Target, a bacterial DUF4258 domain-containing protein: MIKIRGLIWDDWNKEHIAKHGISVEEVEEVCHESYETVESYRKRILIEGKTRKGKALTIVLSPEDRDLQPYDNGIYYPITAFEREVEK

Starting design, a 69-residue minibinder: QSALVREGKRFVRRMMRAIRRKRMLLLASSGSGRLTPAGQADQADMERLARNFAQEVQREEEEERRRQQ

Structure prediction before any mutation:
């Protein structure tokens, strides 16, 4: 079971997810309130969840920054986030 | 195949499925049946990221094969 303690934000990933129509607040909401870990690979995590307004997100988290510096345990850098189809 | 490689293949497959589903939803809701230029660029960025993960998994698989020789 994966526990997300915090997320790292910089101008790049904020602008990147904004291109997909996703805000920092939406990603924070899913990661702290309502998510499932769907897959992982070398500690990179693919998660799925919904915001309170029902927006379904897929989020990919990295345990390292772009310079391959690892974060503390439970701290992740959102690489991308995008809205996905919601299954019943 | 090792558990690591199997995990990587599932990760990529799930990511690609999510990307494809989003594309199909956008096309289905489009009056023209085509993505906007911004939508096309967005899809390309997501696919590129998924391809990067796929290449990483392929490299790991090749390394495992060489180690077993």

The site lies mostly on the target's strands, where Y41, L46, V60, I79 and F82 offer aromatic and nonpolar surface among the charged E39, R44, E48 and E83. The target's loops add R42 and E85, and a helix adds H20. Two binder helices cover this surface.

All structures and outcomes here come from computation, not experiment. Each trial alters the template, meaning the best design so far. Residues belong to the binder unless marked as the target's.

## Trial 1: D42M

Only variants that improve binding are kept. Does D42M qualify?

Prediction: It doesn't; modelled binding is flat. In helix 2, D42 hydrogen-bonds to target H20 and rests against it. Methionine keeps the packing without the bond, which suggests that this bond is dispensable.

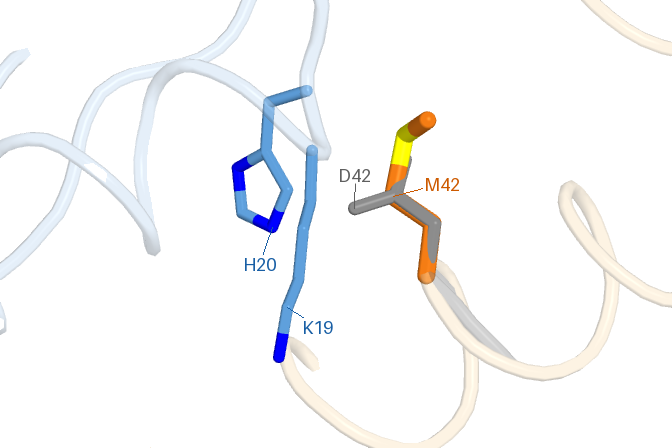
D42M near target K19 and H20, with the old side chain in gray, the new in orange and target residues in blue. These views use one predicted model apiece and draw its polar contacts as dashes; the text goes by what most predictions agree on, which may be fewer bonds.

## Trial 2: F53L

Where does F53L land relative to the template?

Prediction: On par. The helix 2 phenylalanine lies against target R44 and V60, whereas leucine meets target Y41. R14 also loses its salt bridge to target E48, and L49 its contact with target I79. The contacts do not explain why these losses cost so little.

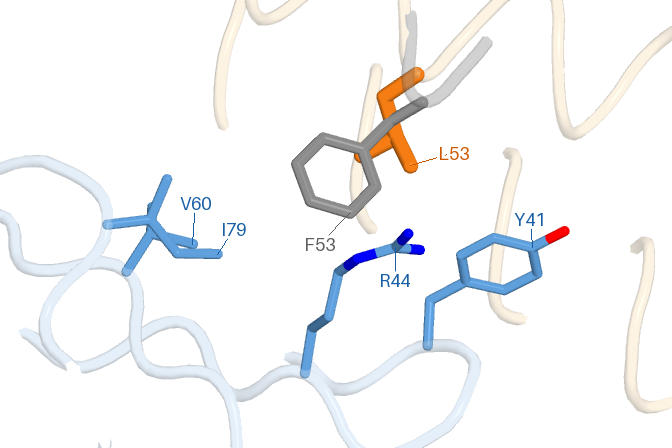
F53L with target Y41, R44, V60 and I79.

## Trial 3: L4R

What is the verdict on L4R?

Prediction: Detrimental. Near the start of helix 1, L4 leans on target Y41, while arginine cannot be placed reliably. Trading a nonpolar contact for a positive charge near target R42 may be the cause.

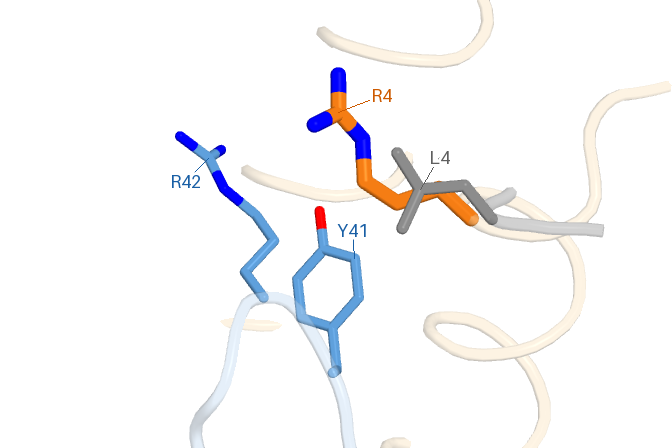
L4R with target Y41 and R42.

## Trial 4: R21S

Does R21S qualify as an improvement?

Prediction: It qualifies; computed binding goes up. R21 in helix 1 has no lasting partner, but serine hydrogen-bonds to the backbone of target E85. A18 also gains contact with target T58, and L25 with target E83, so the shorter side chain may let the helix settle closer. R21S joins the template.

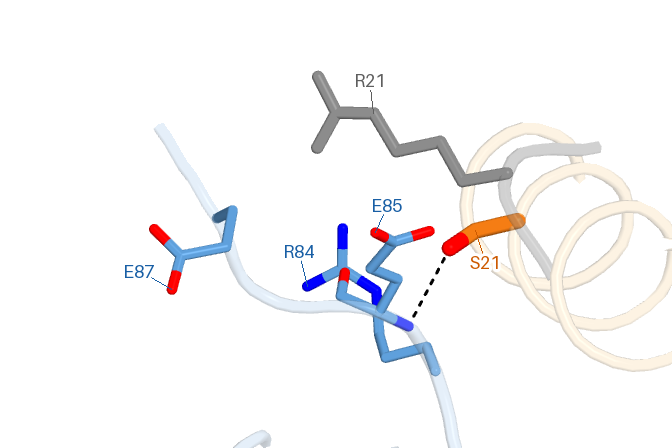
R21S with target R84, E85 and E87.

## Trial 5: M24R

Where does M24R land against the template?

Prediction: Above it. M24 in helix 1 makes no consistent contact, whereas arginine lies along target E85 and forms a salt bridge with it. S21 gains packing against target R84 and E85. Fuller engagement of this loop probably helps, and M24R is carried forward.

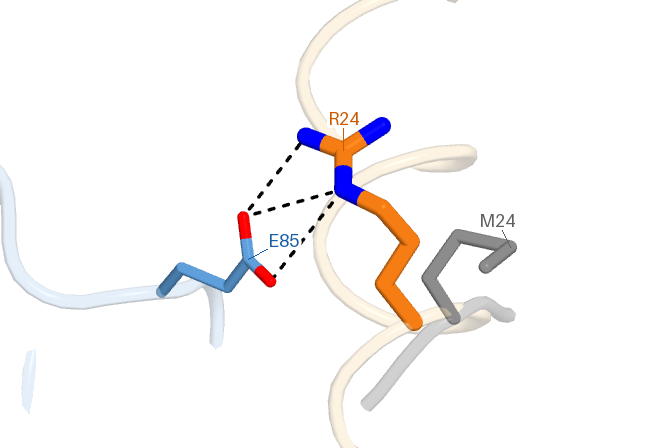
M24R with target E85.

## Trial 6: K22E

What is the verdict on K22E?

Prediction: Strongly detrimental. K22 in helix 1 only grazes target H20, F82 and E83, and the glutamate's position is uncertain. Since the lysine makes so little contact, repulsion from target E83 is a plausible cause.

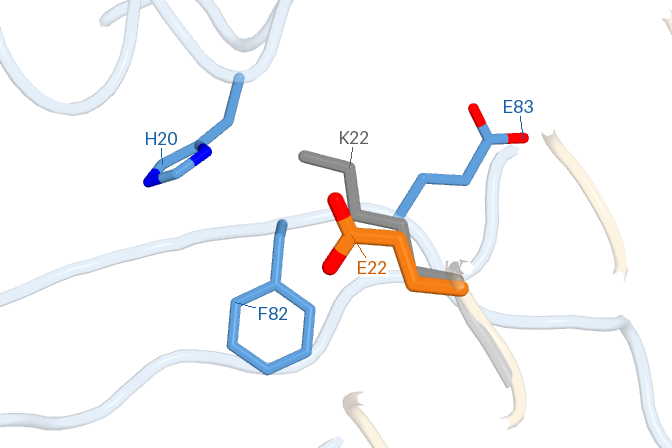
K22E laid onto the template's pose, with target H20, F82 and E83.

## Trial 7: E60D

Does E60D earn a place in the template?

Prediction: It does; expected binding rises. Aspartate preserves the salt bridge from helix 2 to target R42 and adds a hydrogen bond to target Y41. V57 gains a backbone hydrogen bond to the same tyrosine, though S21 loses its packing against target E85. The shorter acid seems to fit this spacing better, and it stays.

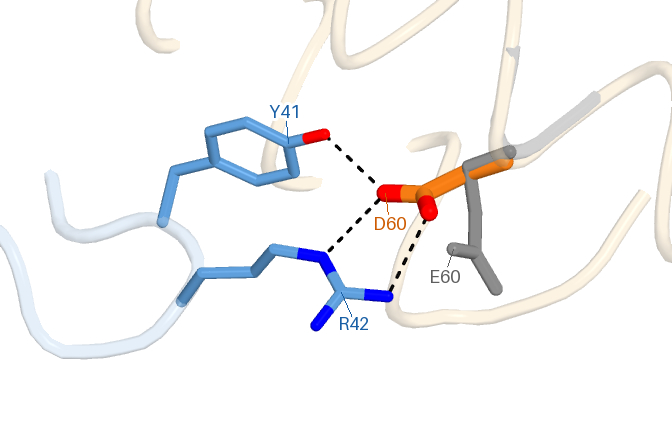
E60D with target Y41 and R42.

## Trial 8: G8N

Where does G8N fall relative to the template?

Prediction: Far below it. G8 in helix 1 just brushes target Y41, and asparagine finds no dependable placement. Glycine, having no side chain, probably leaves room that the tyrosine ring needs.

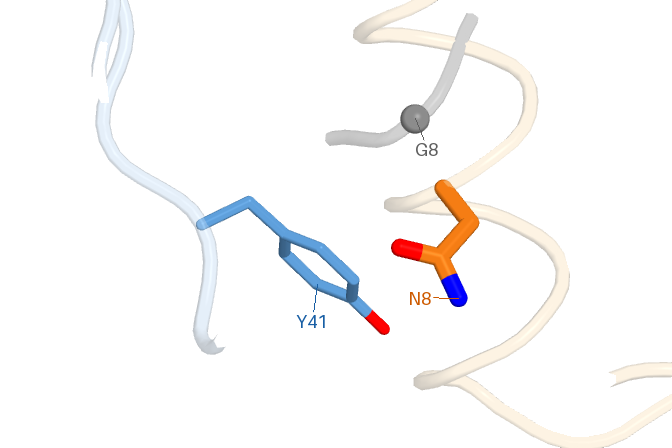
G8N with target Y41.

## Trial 9: A28R

What is the verdict on A28R?

Prediction: Neutral. A28 in helix 1 has no regular partner. Arginine forms a salt bridge to target E85, while K22 loses contact with target E83. R24 already pairs with target E85, so a second positive charge may add little.

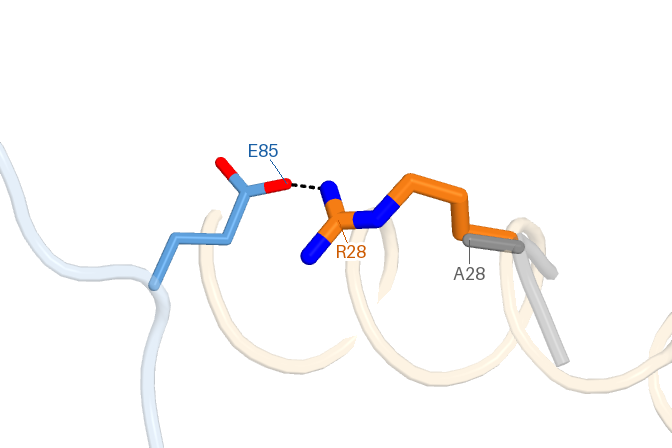
A28R with target E85.

## Trial 10: D42M/M46L

Does D42M/M46L qualify as an improvement?

Prediction: It qualifies; modelled binding goes up. In helix 2, M42 keeps the packing against target H20 but gives up the hydrogen bond. L46 retains the methionine's contacts with target H20 and F82 and adds target T80, while K22 parts from target E83. D42M alone is neutral in an earlier template, so the gain may come from M46L or from the pairing. Both substitutions are kept.

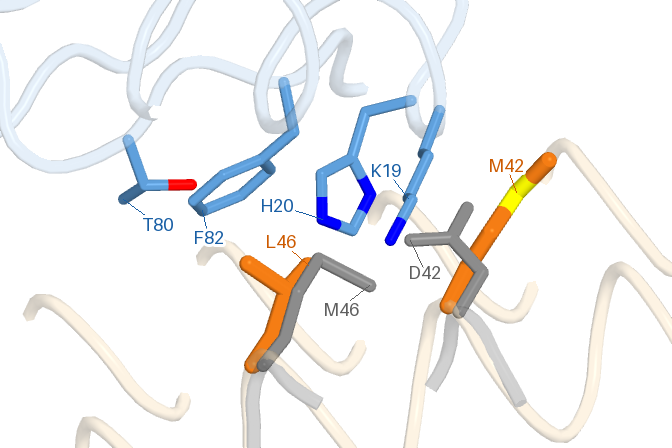
D42M/M46L with target K19, H20, T80 and F82.

## Trial 11: K22A

Where does K22A land against the template?

Prediction: Above it. Alanine touches target F82 as lysine does, although R14 loses contact with target L46, and L25 with target E85. No new contact explains the gain; perhaps a small, helix-favoring residue fits here more easily than a long, charged one. K22A enters the template.

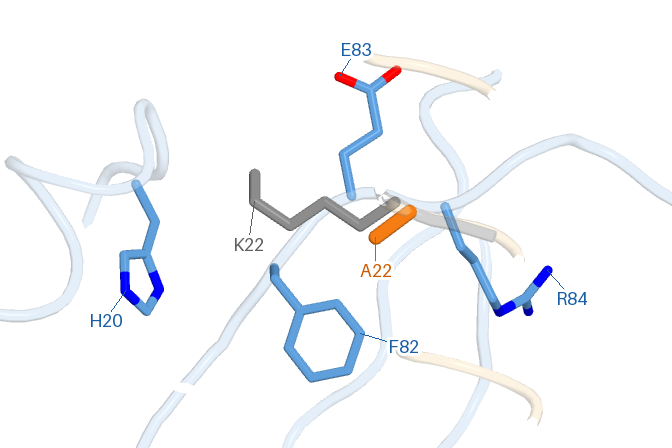
K22A with target H20, F82, E83 and R84.

## Trial 12: R24S

What is the verdict on R24S?

Prediction: Neutral. Serine loses the salt bridge but still touches target E85. Arginine and serine share a contact that methionine lacks, so meeting this loop may matter more than pairing charges. The template retains R24.

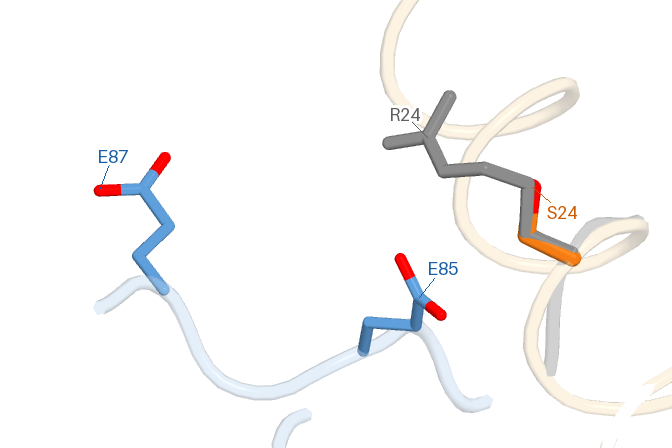
R24S with target E85 and E87.

## Trial 13: G8S

Does G8S earn a place in the template?

Prediction: It doesn't; computed binding drops sharply. Serine presses against target Y41, which glycine only skims. F11 and M15 gain contact with target V60, and L25 with target E85, but L4, F11 and R24 lose their packing against target R42, S40 and E85, respectively. Even a small side chain here appears to shift helix 1.

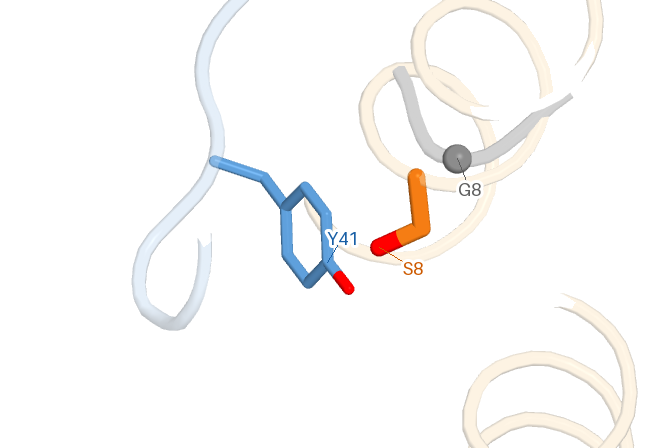
G8S with target Y41.

## Trial 14: A18Y

Where does A18Y stand relative to the template?

Prediction: On par. A18 in helix 1 touches target T58 and F82. Tyrosine keeps both, reaches target V38, L46 and R84, and hydrogen-bonds to target E48, while R14 regains target L46. The cost of accommodating a large ring may offset these additions.

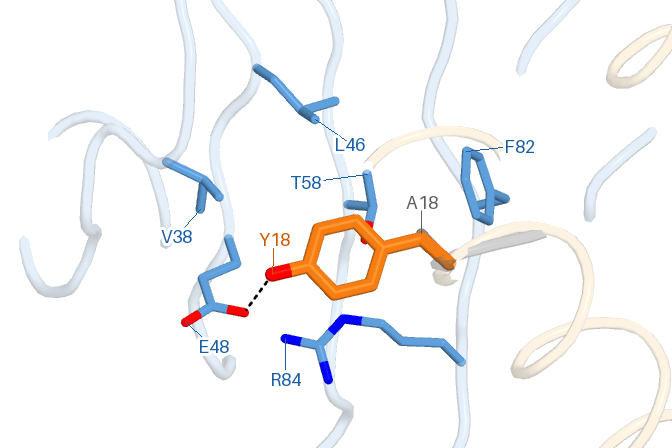
A18Y with target V38, L46, E48, T58, F82 and R84.

## Trial 15: G8L/A22T

What is the verdict on G8L/A22T?

Prediction: Strongly detrimental. Leucine turns glycine's light touch on target Y41 into direct packing. E56 loses its packing and backbone hydrogen bond with that tyrosine, and L4 loses target R42. T22 keeps alanine's contact with target F82 and hydrogen-bonds to the backbone of target E83, while M15 gains target L46. The other position 8 variants make G8L the likelier cause, but neither substitution is tested alone.

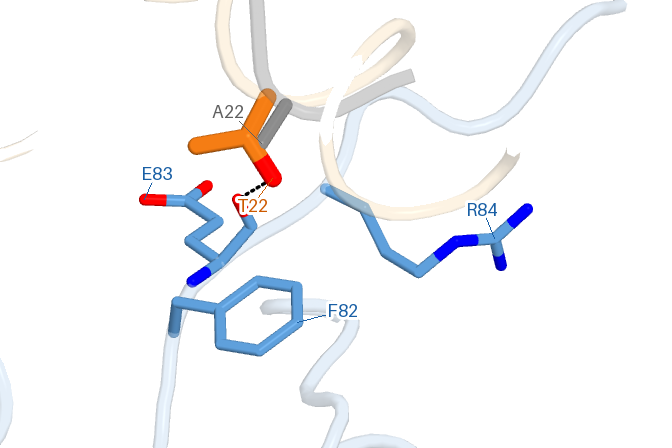
A22T with target F82, E83 and R84.

## Trial 16: L49I

Does L49I qualify as an improvement?

Prediction: It doesn't; expected binding is flat. L49 in helix 2 sits against target I79 and T80. Isoleucine keeps only the latter, while M15 gains contact with target V60, so the changes may cancel.

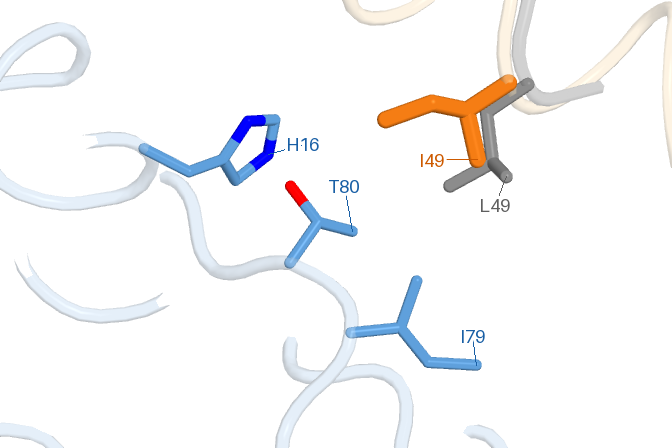
L49I with target H16, I79 and T80.

## The final design

The best design carries R21S/K22A/M24R/D42M/M46L/E60D. It is predicted to bind far better than the start, and its interface is modelled with confidence.

Final sequence: QSALVREGKRFVRRMMRAIRSARRLLLASSGSGRLTPAGQAMQADLERLARNFAQEVQRDEEEERRRQQ

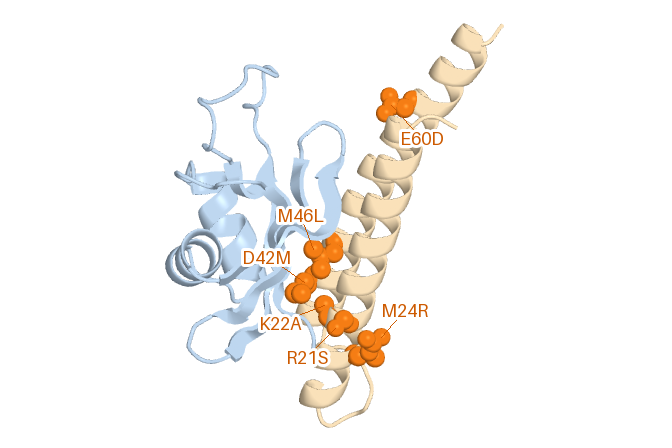
The final complex, with the target in pale blue, the binder in pale orange and side chains that differ from the start as orange spheres.

## What this target wants

The predictions favor a close fit around target Y41, with glycine at binder position 8 and nonpolar L4, F11 and V57 nearby. F11 has the broadest reach, extending across target E39 to Y41 and R44 to L46. Complementary charges flank this patch: R10 and R14 pair with target E39 and E48, and E56 and D60 with target R44 and R42. At position 60, the shorter acid is preferred.

Around target F82 and H20, the predictions favor nonpolar side chains: A18, I19, a small residue such as alanine at 22, and M42 together with L46. At the target's E85 loop, they favor serine at 21 to bond to the backbone, and either arginine or serine at 24.

They argue against a side chain at position 8, an acid at 22 and arginine at 4. Positions 49 and 53 tolerate the nonpolar swaps tried, while a larger ring at 18 or another salt bridge from 28 adds contact without improving predicted binding.